# A minibinder on the proline-rich loop of a PemK/MazF toxin

The surface covered by this binder consisted mainly of a long loop, rich in proline and arginine, and the face of a neighboring helix. It belonged to a type II toxin-antitoxin system PemK/MazF family toxin from Coriobacteriia.

Target sequence: MKIVSISQDFFDLVDGDRELMLKHNRPCIVVVRLRFRAKRRDFAVPLRSNIAPNVPKDQYFALPPRPTTRPGCRHGIHYIKMFPIAKSYQRRFRTEGSAYYETLQRIIDGNTKRIVSECQSYLDRYEREGRPRFAVDIDRIVGLLEGEK

The binder was a helical miniprotein of 65 residues.

Starting sequence: GEEEREARVEAIMEELARLFERYGLEDMATESYLRNFAEWLLDQGITTPDDIEDFFLMMFDLEAQ

Modelled complex:
């Protein structure tokens, strides 16, 4: 499961969701072939360094904090911020020369099955119960991607 | 409980502080970073001095002294 960044072209296409994390060079993981509304799609799931302490622990996969992580905040792969993504919008996130990111990659690789399962569980709840508060509007982005032909 | 968790977090923070000092990285070892790091280590079950040092050395790309 590789760490990527998302091209500006994607953000230009899908602009208009306040919950979509638009920060330049934000690292994401890509989870392939998740099921959403009877279709298999790839999803980008952002890494966030300042997940607030009151965010339920089942909304993210915890990672080691950064020195810049605010007091009490968590670093993690934040499931409710995930969005569908095509390969054409994925860019390499350079991890070479960073022992920290190489450590993150090892942790992610050792937990791939758990992360995939929790991502799929989130999407199942999204379909069943509707978009939760503070979540990316996945249905809107699916529509924009499918309208691009 | 919460008091026992706090005592364990503080013990890990003390171990981390010793490691940051031993390897010359004291300047980055603020109380807030030590606490966030210790909380994560505790949640992962990385709680013995040997395990904490092994993780620390890997994350900072260091050789054991």
């Amino acid at each position: 499961m590789k760490i990527v960044s998302i091209s500006q072209d994607f953000f230009d296409l899908v602009d208009g969701d306040r919950e979509l994390m638009l920060k330049h060079n934000r690292p994401c993981i890509v989870v392939v072939r998740l099921r959403f509304r009877a279709k298999r799609r790839d999803f980008a799931v952002p890494l966030r360094s300042n997940i607030a302490p009151n965010v339920p622990k089942d909304q993210y996969f915890a990672l080691p904090p950064r020195p810049t992580t605010r007091p009490g905040c968590r670093h993690g792969i934040h499931y409710i911020k995930m969005f569908p993504i095509a390969k054409s919008y994925q860019r390499r996130f350079r991890t070479e020369g960073s022992a920290y990111y190489e450590t993150l990659q090892r942790i992610i690789d050792g937990n791939t099955k758990r992360i995939v399962s929790e991502c799929q569980s989130y999407l199942d709840r999204y379909e069943r119960e509707g978009r939760p508060r503070f979540a990316v509007d996945i249905d809107r982005i699916v529509g924009l991607l499918e309208g691009e032909k | 409980g919460e008091e026992e968790r706090e005592a364990r977090v503080e013990a890990i923070m003390e171990e981390l502080a010793r490691l940051f000092e031993r390897y010359g990285l004291e300047d980055m070892a603020t109380e807030s970073y030590l606490r966030n790091f210790a909380e994560w280590l505790l949640d992962q079950g990385i709680t013995t001095p040997d395990d904490i040092e092994d993780f620390f050395l890997m994350m900072f790309d260091l050789e054991a002294q």

All structures and effects on binding described here were computed, not measured. Each candidate was made by mutating the current lead, the best binder up to that point, and was judged against it.

At the start, the binder's second helix lay along the target loop, presenting Ser32, Tyr33, Asn36 and Trp40. Binder Glu39 formed a salt bridge with target Arg74, and binder Asp43 with target Lys57 and Arg74. From the binder's third helix, Phe55 rested against target Pro64 and Thr103, and Met59 against target Tyr100.

## The second helix along the target loop

Candidate 1 changed glutamate 39 to alanine and aspartate 54 to alanine, and the pair was predicted to be tolerated. Binder position 39 gave up its salt bridge with target Arg74, while position 54 had no stable contact in either form. The bridge therefore seemed dispensable, but with nothing gained, the starting design remained the current lead.

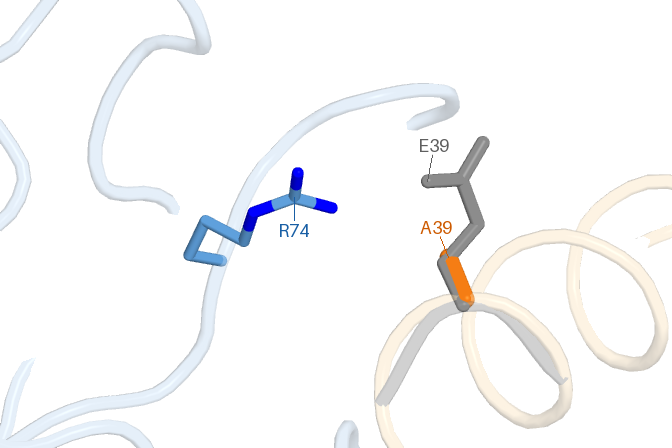
Binder glutamate 39 to alanine beside target Arg74, with the old side chain in gray, the new one in orange and the target in blue. In every panel, a dashed line is a polar contact in that particular model; the text counts only contacts that most of the models share.

Candidate 2, serine 32 to threonine with phenylalanine 37 to tryptophan, was predicted to be damaging. Threonine still met target Pro71, and tryptophan lay against target Pro64 and Pro65, where phenylalanine had only grazed the latter. However, binder Asn36 lost its hydrogen bond to the target Gly72 backbone, and binder Met28 left target Pro67. The added bulk may have disturbed the seating of the helix.

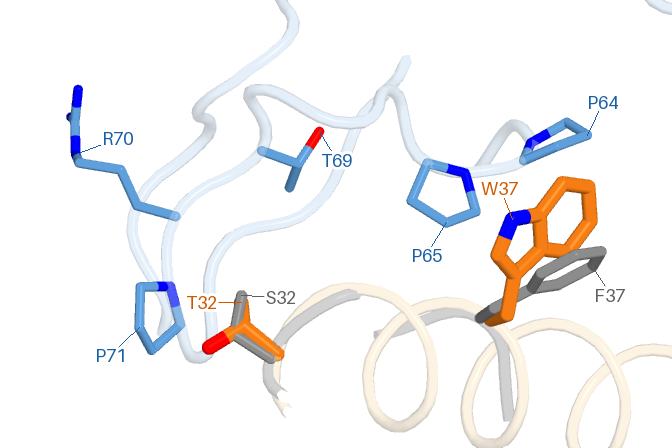
Binder serine 32 to threonine and phenylalanine 37 to tryptophan, with target Pro64, Pro65, Thr69, Arg70 and Pro71.

In candidate 3, phenylalanine 37 to leucine and methionine 59 to arginine were together predicted to be damaging. Leucine engaged target Pro65, and arginine kept methionine's contact with target Tyr100. The losses lay elsewhere, as binder Phe55 parted from target Thr103 and binder Met28 from target Pro67.

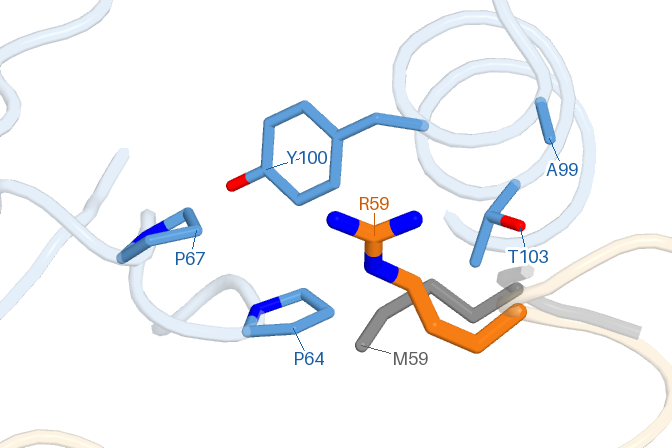
Binder methionine 59 to arginine, with target Pro64, Pro67, Ala99, Tyr100 and Thr103.

Candidate 4 combined tyrosine 33 to phenylalanine with glutamate 39 to lysine and was predicted to be severely damaging. The binder could not be placed reliably on the target. Phenylalanine removed the hydroxyl from a ring that had covered target Pro65, Arg66 and Pro67, and lysine put a positive charge where glutamate had paired with target Arg74. Either could have been responsible.

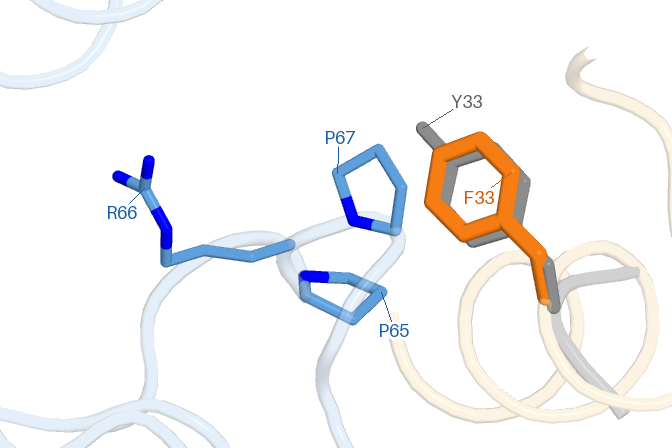
Binder tyrosine 33 to phenylalanine, with target Pro65, Arg66 and Pro67.

Serine 32 to tryptophan and tryptophan 40 to threonine, in candidate 5, were predicted to be severely damaging. No trustworthy bound arrangement emerged. Binder Trp40 had contacted target Ala62 through Pro65 and Ile107 while hydrogen-bonding to the target Leu63 backbone, a span threonine could hardly cover. A large ring replacing the serine beside target Pro71 may also have crowded the loop.

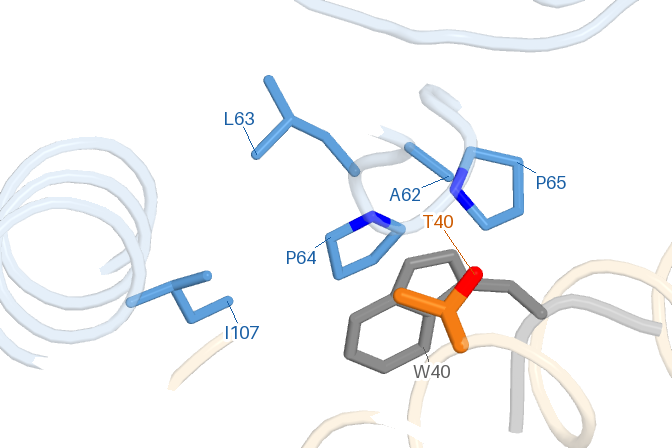
Binder tryptophan 40 to threonine, with target Ala62, Leu63, Pro64, Pro65 and Ile107.

## The third helix, the tail and their neighbors

Candidate 6 changed methionine 59 to leucine and phenylalanine 60 to histidine, a combination predicted to be advantageous. Leucine retained the contact with target Tyr100 and added target Thr103. Histidine brushed target Ala99, where phenylalanine had had no lasting partner, although binder Met28 loosened from target Pro67. Branched leucine may have fitted the target helix better, but its effect was not separated from that of histidine. This candidate became the current lead.

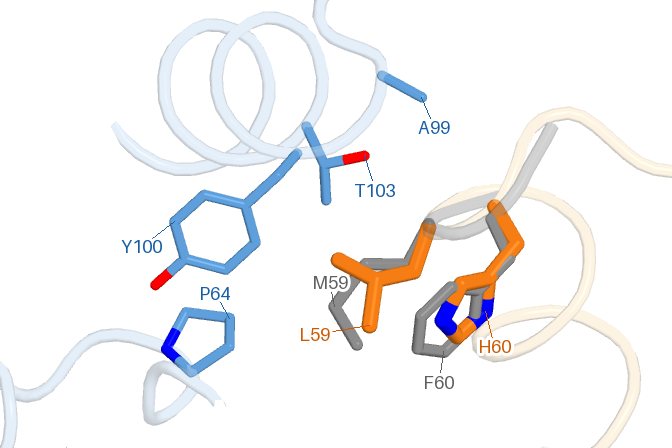
Binder methionine 59 to leucine and phenylalanine 60 to histidine, with target Pro64, Ala99, Tyr100 and Thr103.

Candidate 7, aspartate 43 to glutamate with phenylalanine 55 to methionine, was predicted to be severely damaging. In the current lead the aspartate paired only with target Lys57, and the longer glutamate also reached target Arg74. Methionine, however, only skimmed target Thr103, whereas the ring had nestled against target Pro64, Thr103 and Ile107. That lost packing plausibly outweighed the added bridge and new contacts from binder Met58, Leu59 and Asp61.

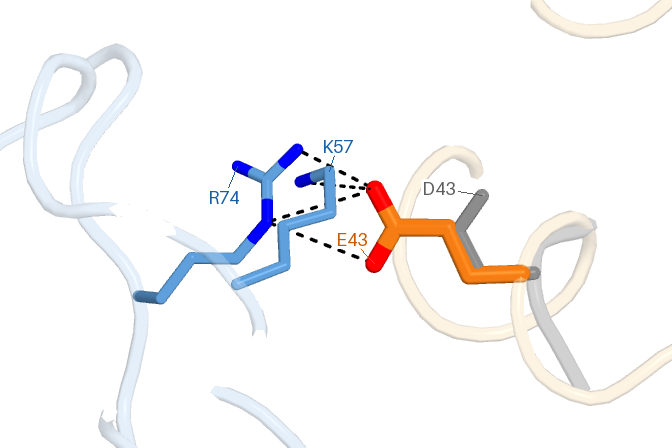
Binder aspartate 43 to glutamate, with target Lys57 and Arg74.

In candidate 8, phenylalanine 37 to leucine and aspartate 61 to lysine were predicted to be advantageous. Leucine turned a glancing contact with target Pro65 into close packing. Where aspartate had merely grazed target Ala99, lysine formed a salt bridge with target Glu102, and the backbone of binder Met58 gained a hydrogen bond to target Thr103. Both mutations entered the current lead. Since candidate 3 had carried the same leucine, its arginine now looked the likelier liability.

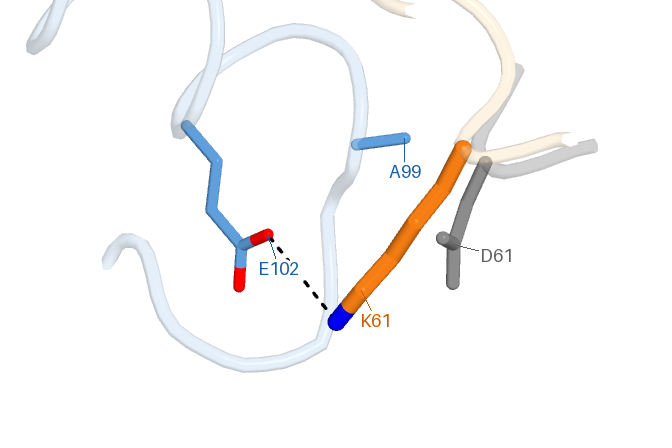
Binder aspartate 61 to lysine, with target Ala99 and Glu102.

Aspartate 54 to arginine and lysine 61 to glycine made up candidate 9, which was predicted to be advantageous and became the current lead. Binder position 54 still had no stable partner. Glycine surrendered the bridge to target Glu102 and only brushed target Ala99, while binder Glu63 gained a bridge to target Arg106. A more flexible tail may have helped, but the contacts did not clearly explain the gain.

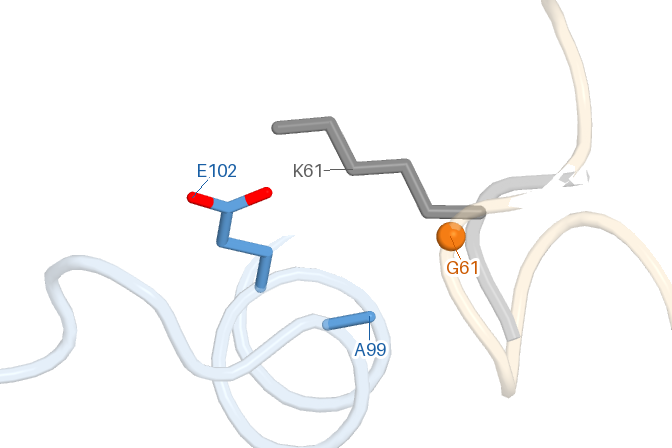
Binder lysine 61 to glycine, with target Ala99 and Glu102.

## The loop's prolines and backbone

Candidate 10 changed methionine 28 to glutamine and tyrosine 33 to glutamine, and was predicted to be damaging. Binder position 28 lost its faint contact with target Pro67. Binder Gln33 hydrogen-bonded to that proline's backbone but did not reproduce tyrosine's packing across target Pro65, Arg66 and Pro67. Aromatic faces generally pair well with proline rings, and a polar bond was probably a poor exchange.

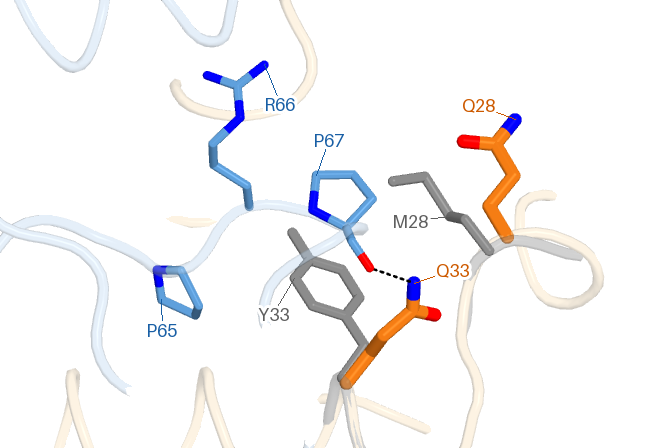
Binder tyrosine 33 to glutamine and methionine 28 to glutamine, with target Pro65, Arg66 and Pro67.

Candidate 11, leucine 37 to lysine with glutamate 63 to isoleucine, was predicted to be severely damaging. The model found no dependable placement for the binder. Lysine would have brought a charge to the nonpolar contact with target Pro65, and isoleucine could not have kept the salt bridge with target Arg106.

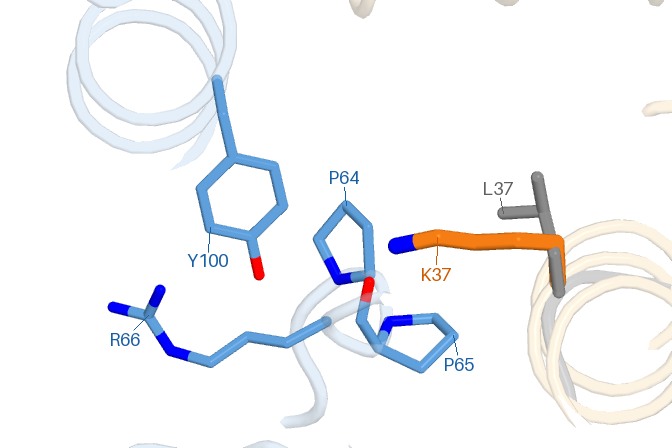
Binder leucine 37 to lysine, superimposed on the earlier design's pose, with target Pro64, Pro65, Arg66 and Tyr100.

In candidate 12, asparagine 36 to glutamate and methionine 58 to glutamine were predicted to be severely damaging. The asparagine had hydrogen-bonded to the target backbone at Thr69, Arg70 and Gly72. Glutamate, which lacks the amide's hydrogen-bond donor, lost these bonds and paired with target Arg74. Binder Trp40 shifted its hydrogen bond from target Leu63 to Ala62 and left target Pro65, and binder Asp43 lost target Lys57. Glutamine preserved methionine's contacts with target Thr103 and Arg106 and added a hydrogen bond to the latter, so suspicion fell mainly on the glutamate.

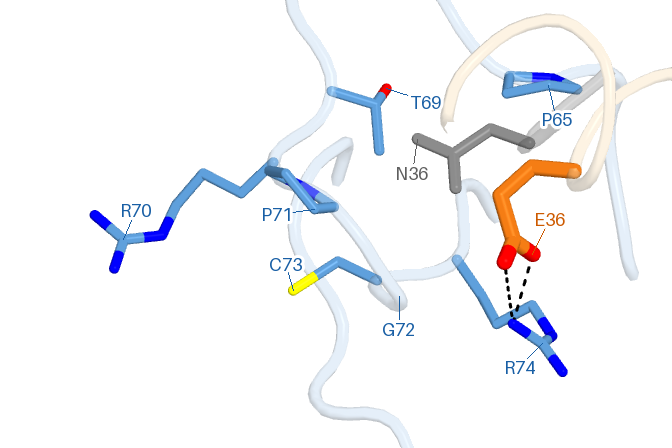
Binder asparagine 36 to glutamate, with target Pro65 and Thr69 through Arg74.

Asparagine 36 to leucine and methionine 58 to valine, in candidate 13, were predicted to be damaging. Valine maintained the contacts with target Thr103 and Arg106. Leucine lay against target Pro65, Thr69 and Gly72 without the asparagine's hydrogen bonds, and binder Ser32 left target Pro71. Filling the space was apparently no substitute for bonding to the loop's backbone.

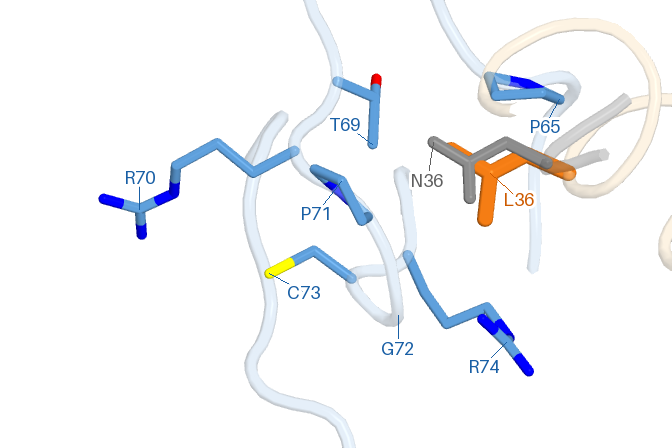
Binder asparagine 36 to leucine, with target Pro65 and Thr69 through Arg74.

## The charged rim and the nonpolar center

Candidate 14 paired aspartate 43 to glutamate with glycine 61 to histidine and was predicted to be damaging. Glutamate again bridged to target Arg74 as well as Lys57. Histidine settled on target Ala99 and hydrogen-bonded to target Glu102, and binder Met28 regained its packing with target Pro67. Only the bridge from binder Glu63 to target Arg106 disappeared, leaving the outcome poorly explained by contacts.

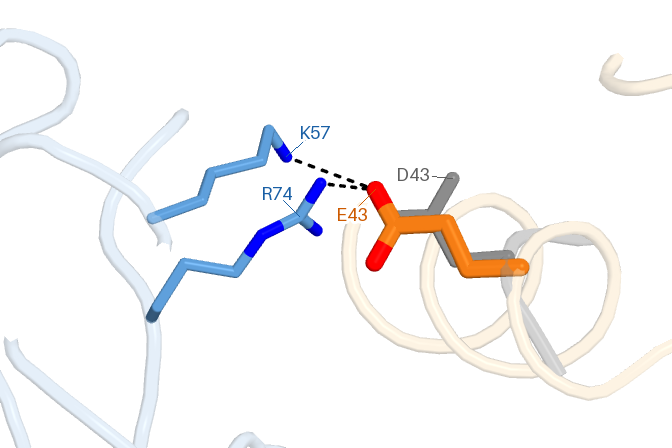
Binder aspartate 43 to glutamate near target Lys57 and Arg74.

Candidate 15, aspartate 43 to tyrosine with leucine 59 to phenylalanine, was predicted to be severely damaging. Tyrosine traded the bridge with target Lys57 for contact with target Ala62. Phenylalanine added target Pro64 to leucine's partners, but target Thr103 lost both its packing with binder Phe55 and its hydrogen bond with the binder Met58 backbone. The larger ring may have displaced its neighbors, and the missing charge may also have mattered.

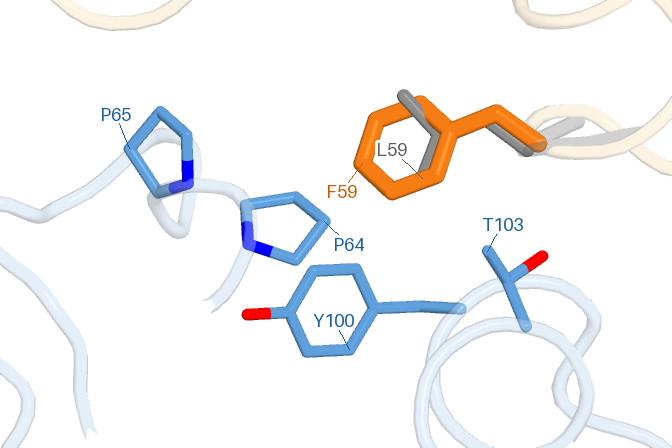
Binder leucine 59 to phenylalanine, with target Pro64, Pro65, Tyr100 and Thr103.

In candidate 16, phenylalanine 55 to leucine and methionine 58 to lysine were predicted to be damaging. Leucine lost target Pro64 and scarcely reached target Thr103. Lysine kept the backbone hydrogen bond but not the packing against target Thr103 and Arg106, and binder Ser32 left target Pro71. Binder Leu59 gained contact with target Pro64 and a backbone hydrogen bond with target Tyr100, apparently too little to compensate.

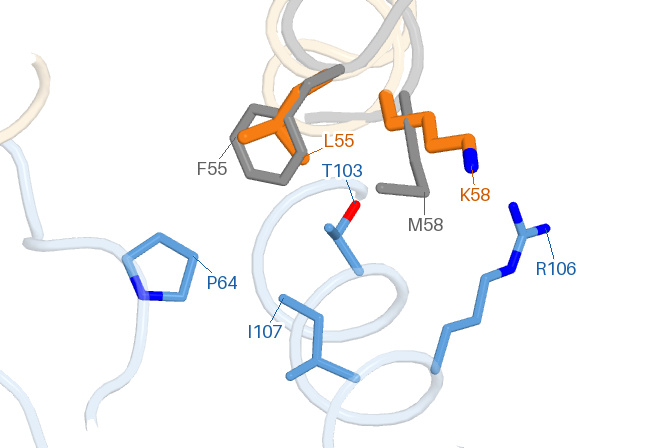
Binder methionine 58 to lysine and phenylalanine 55 to leucine, with target Pro64, Thr103, Arg106 and Ile107.

Candidate 17 changed phenylalanine 55 to asparagine and glutamate 63 to tyrosine, and the pair was predicted to be damaging. Neither new residue held on to the target, so the ring's packing with target Pro64 and Thr103 and the bridge to target Arg106 vanished. Binder Met58 also lost its packing, although binder Leu59 reached target Pro64. A small polar group seemed ill suited to the space the ring had filled.

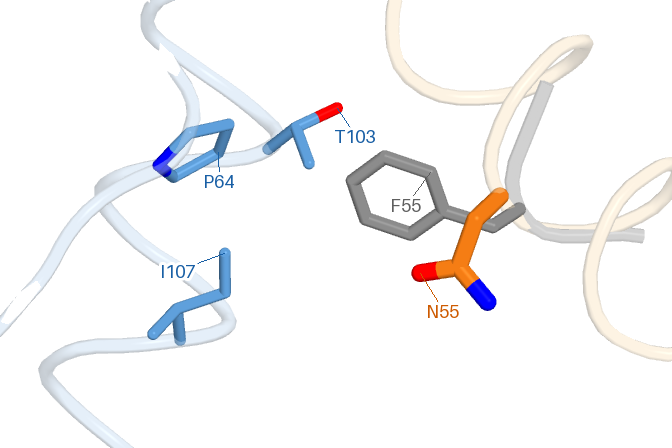
Binder phenylalanine 55 to asparagine, with target Pro64, Thr103 and Ile107.

Asparagine 36 to glutamine and tryptophan 40 to methionine, in candidate 18, were predicted to be severely damaging. The longer amide bonded to the target backbone at Arg70 and Cys73, giving up the bonds to Thr69 and Gly72. Methionine covered target Ala62 through Pro64 but lost Pro65, Ile107 and the hydrogen bond to Leu63. Binder Ser32 and Phe55 also lost contacts, suggesting that similar chemistry in a different shape was insufficient.

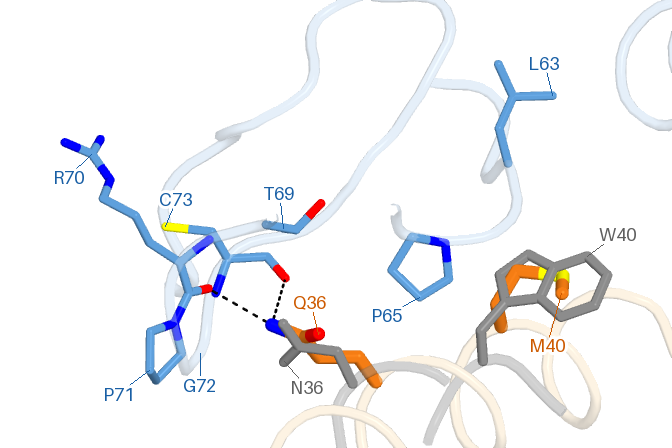
Binder asparagine 36 to glutamine and tryptophan 40 to methionine, with target Leu63, Pro65 and Thr69 through Cys73.

Candidate 19, aspartate 43 to glutamate with glutamate 63 to glutamine, was predicted to be tolerated, and the current lead was retained. The new glutamate bridged to target Arg74 alongside Lys57, while glutamine lost the bridge to target Arg106. The effects may have been small or may have canceled. Either way, the result cast more suspicion on the mutations that accompanied this glutamate in candidates 7 and 14.

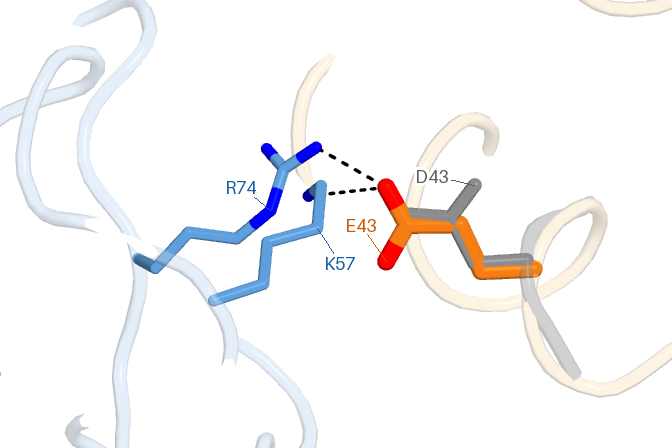
Binder aspartate 43 to glutamate beside target Lys57 and Arg74.

## The interface as a whole

The best design was candidate 9, predicted to bind far better than the start, with a confidently modelled interface. Its net mutations were phenylalanine 37 to leucine, aspartate 54 to arginine, methionine 59 to leucine, phenylalanine 60 to histidine and aspartate 61 to glycine.

Final sequence: GEEEREARVEAIMEELARLFERYGLEDMATESYLRNLAEWLLDQGITTPDDIERFFLMLHGLEAQ

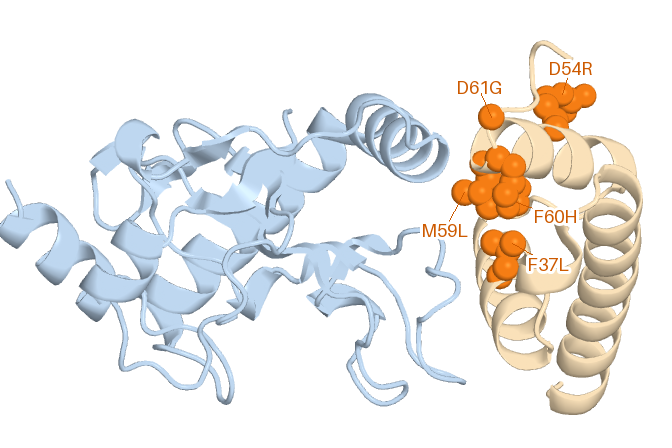
The whole final complex, with the target in pale blue, the binder in pale orange and side chains that differ from the start as orange spheres.

Because mutations came in pairs, preferences at single positions remained inferences. Along the target loop, the predictions favored binder Tyr33 and Trp40 as aromatic surfaces against the prolines, Asn36 as a short amide bonded to the backbone, and Leu37 as a moderately sized nonpolar partner. Against the target helix, they favored the ring of binder Phe55 and the nonpolar side chains of Met58 and Leu59, followed by glycine at 61. At the rim, an acid at binder position 43 suited target Lys57, whereas the salt bridges from binder positions 39 and 63 appeared negotiable.

The predictions disfavored candidates that put positive charge at binder positions 37, 39, 58 or 59, placed larger rings at 32, 37 or 59, or replaced Tyr33, Asn36, Trp40 or Phe55. On this surface, they favored preserving close packing and backbone hydrogen bonds over adding salt bridges.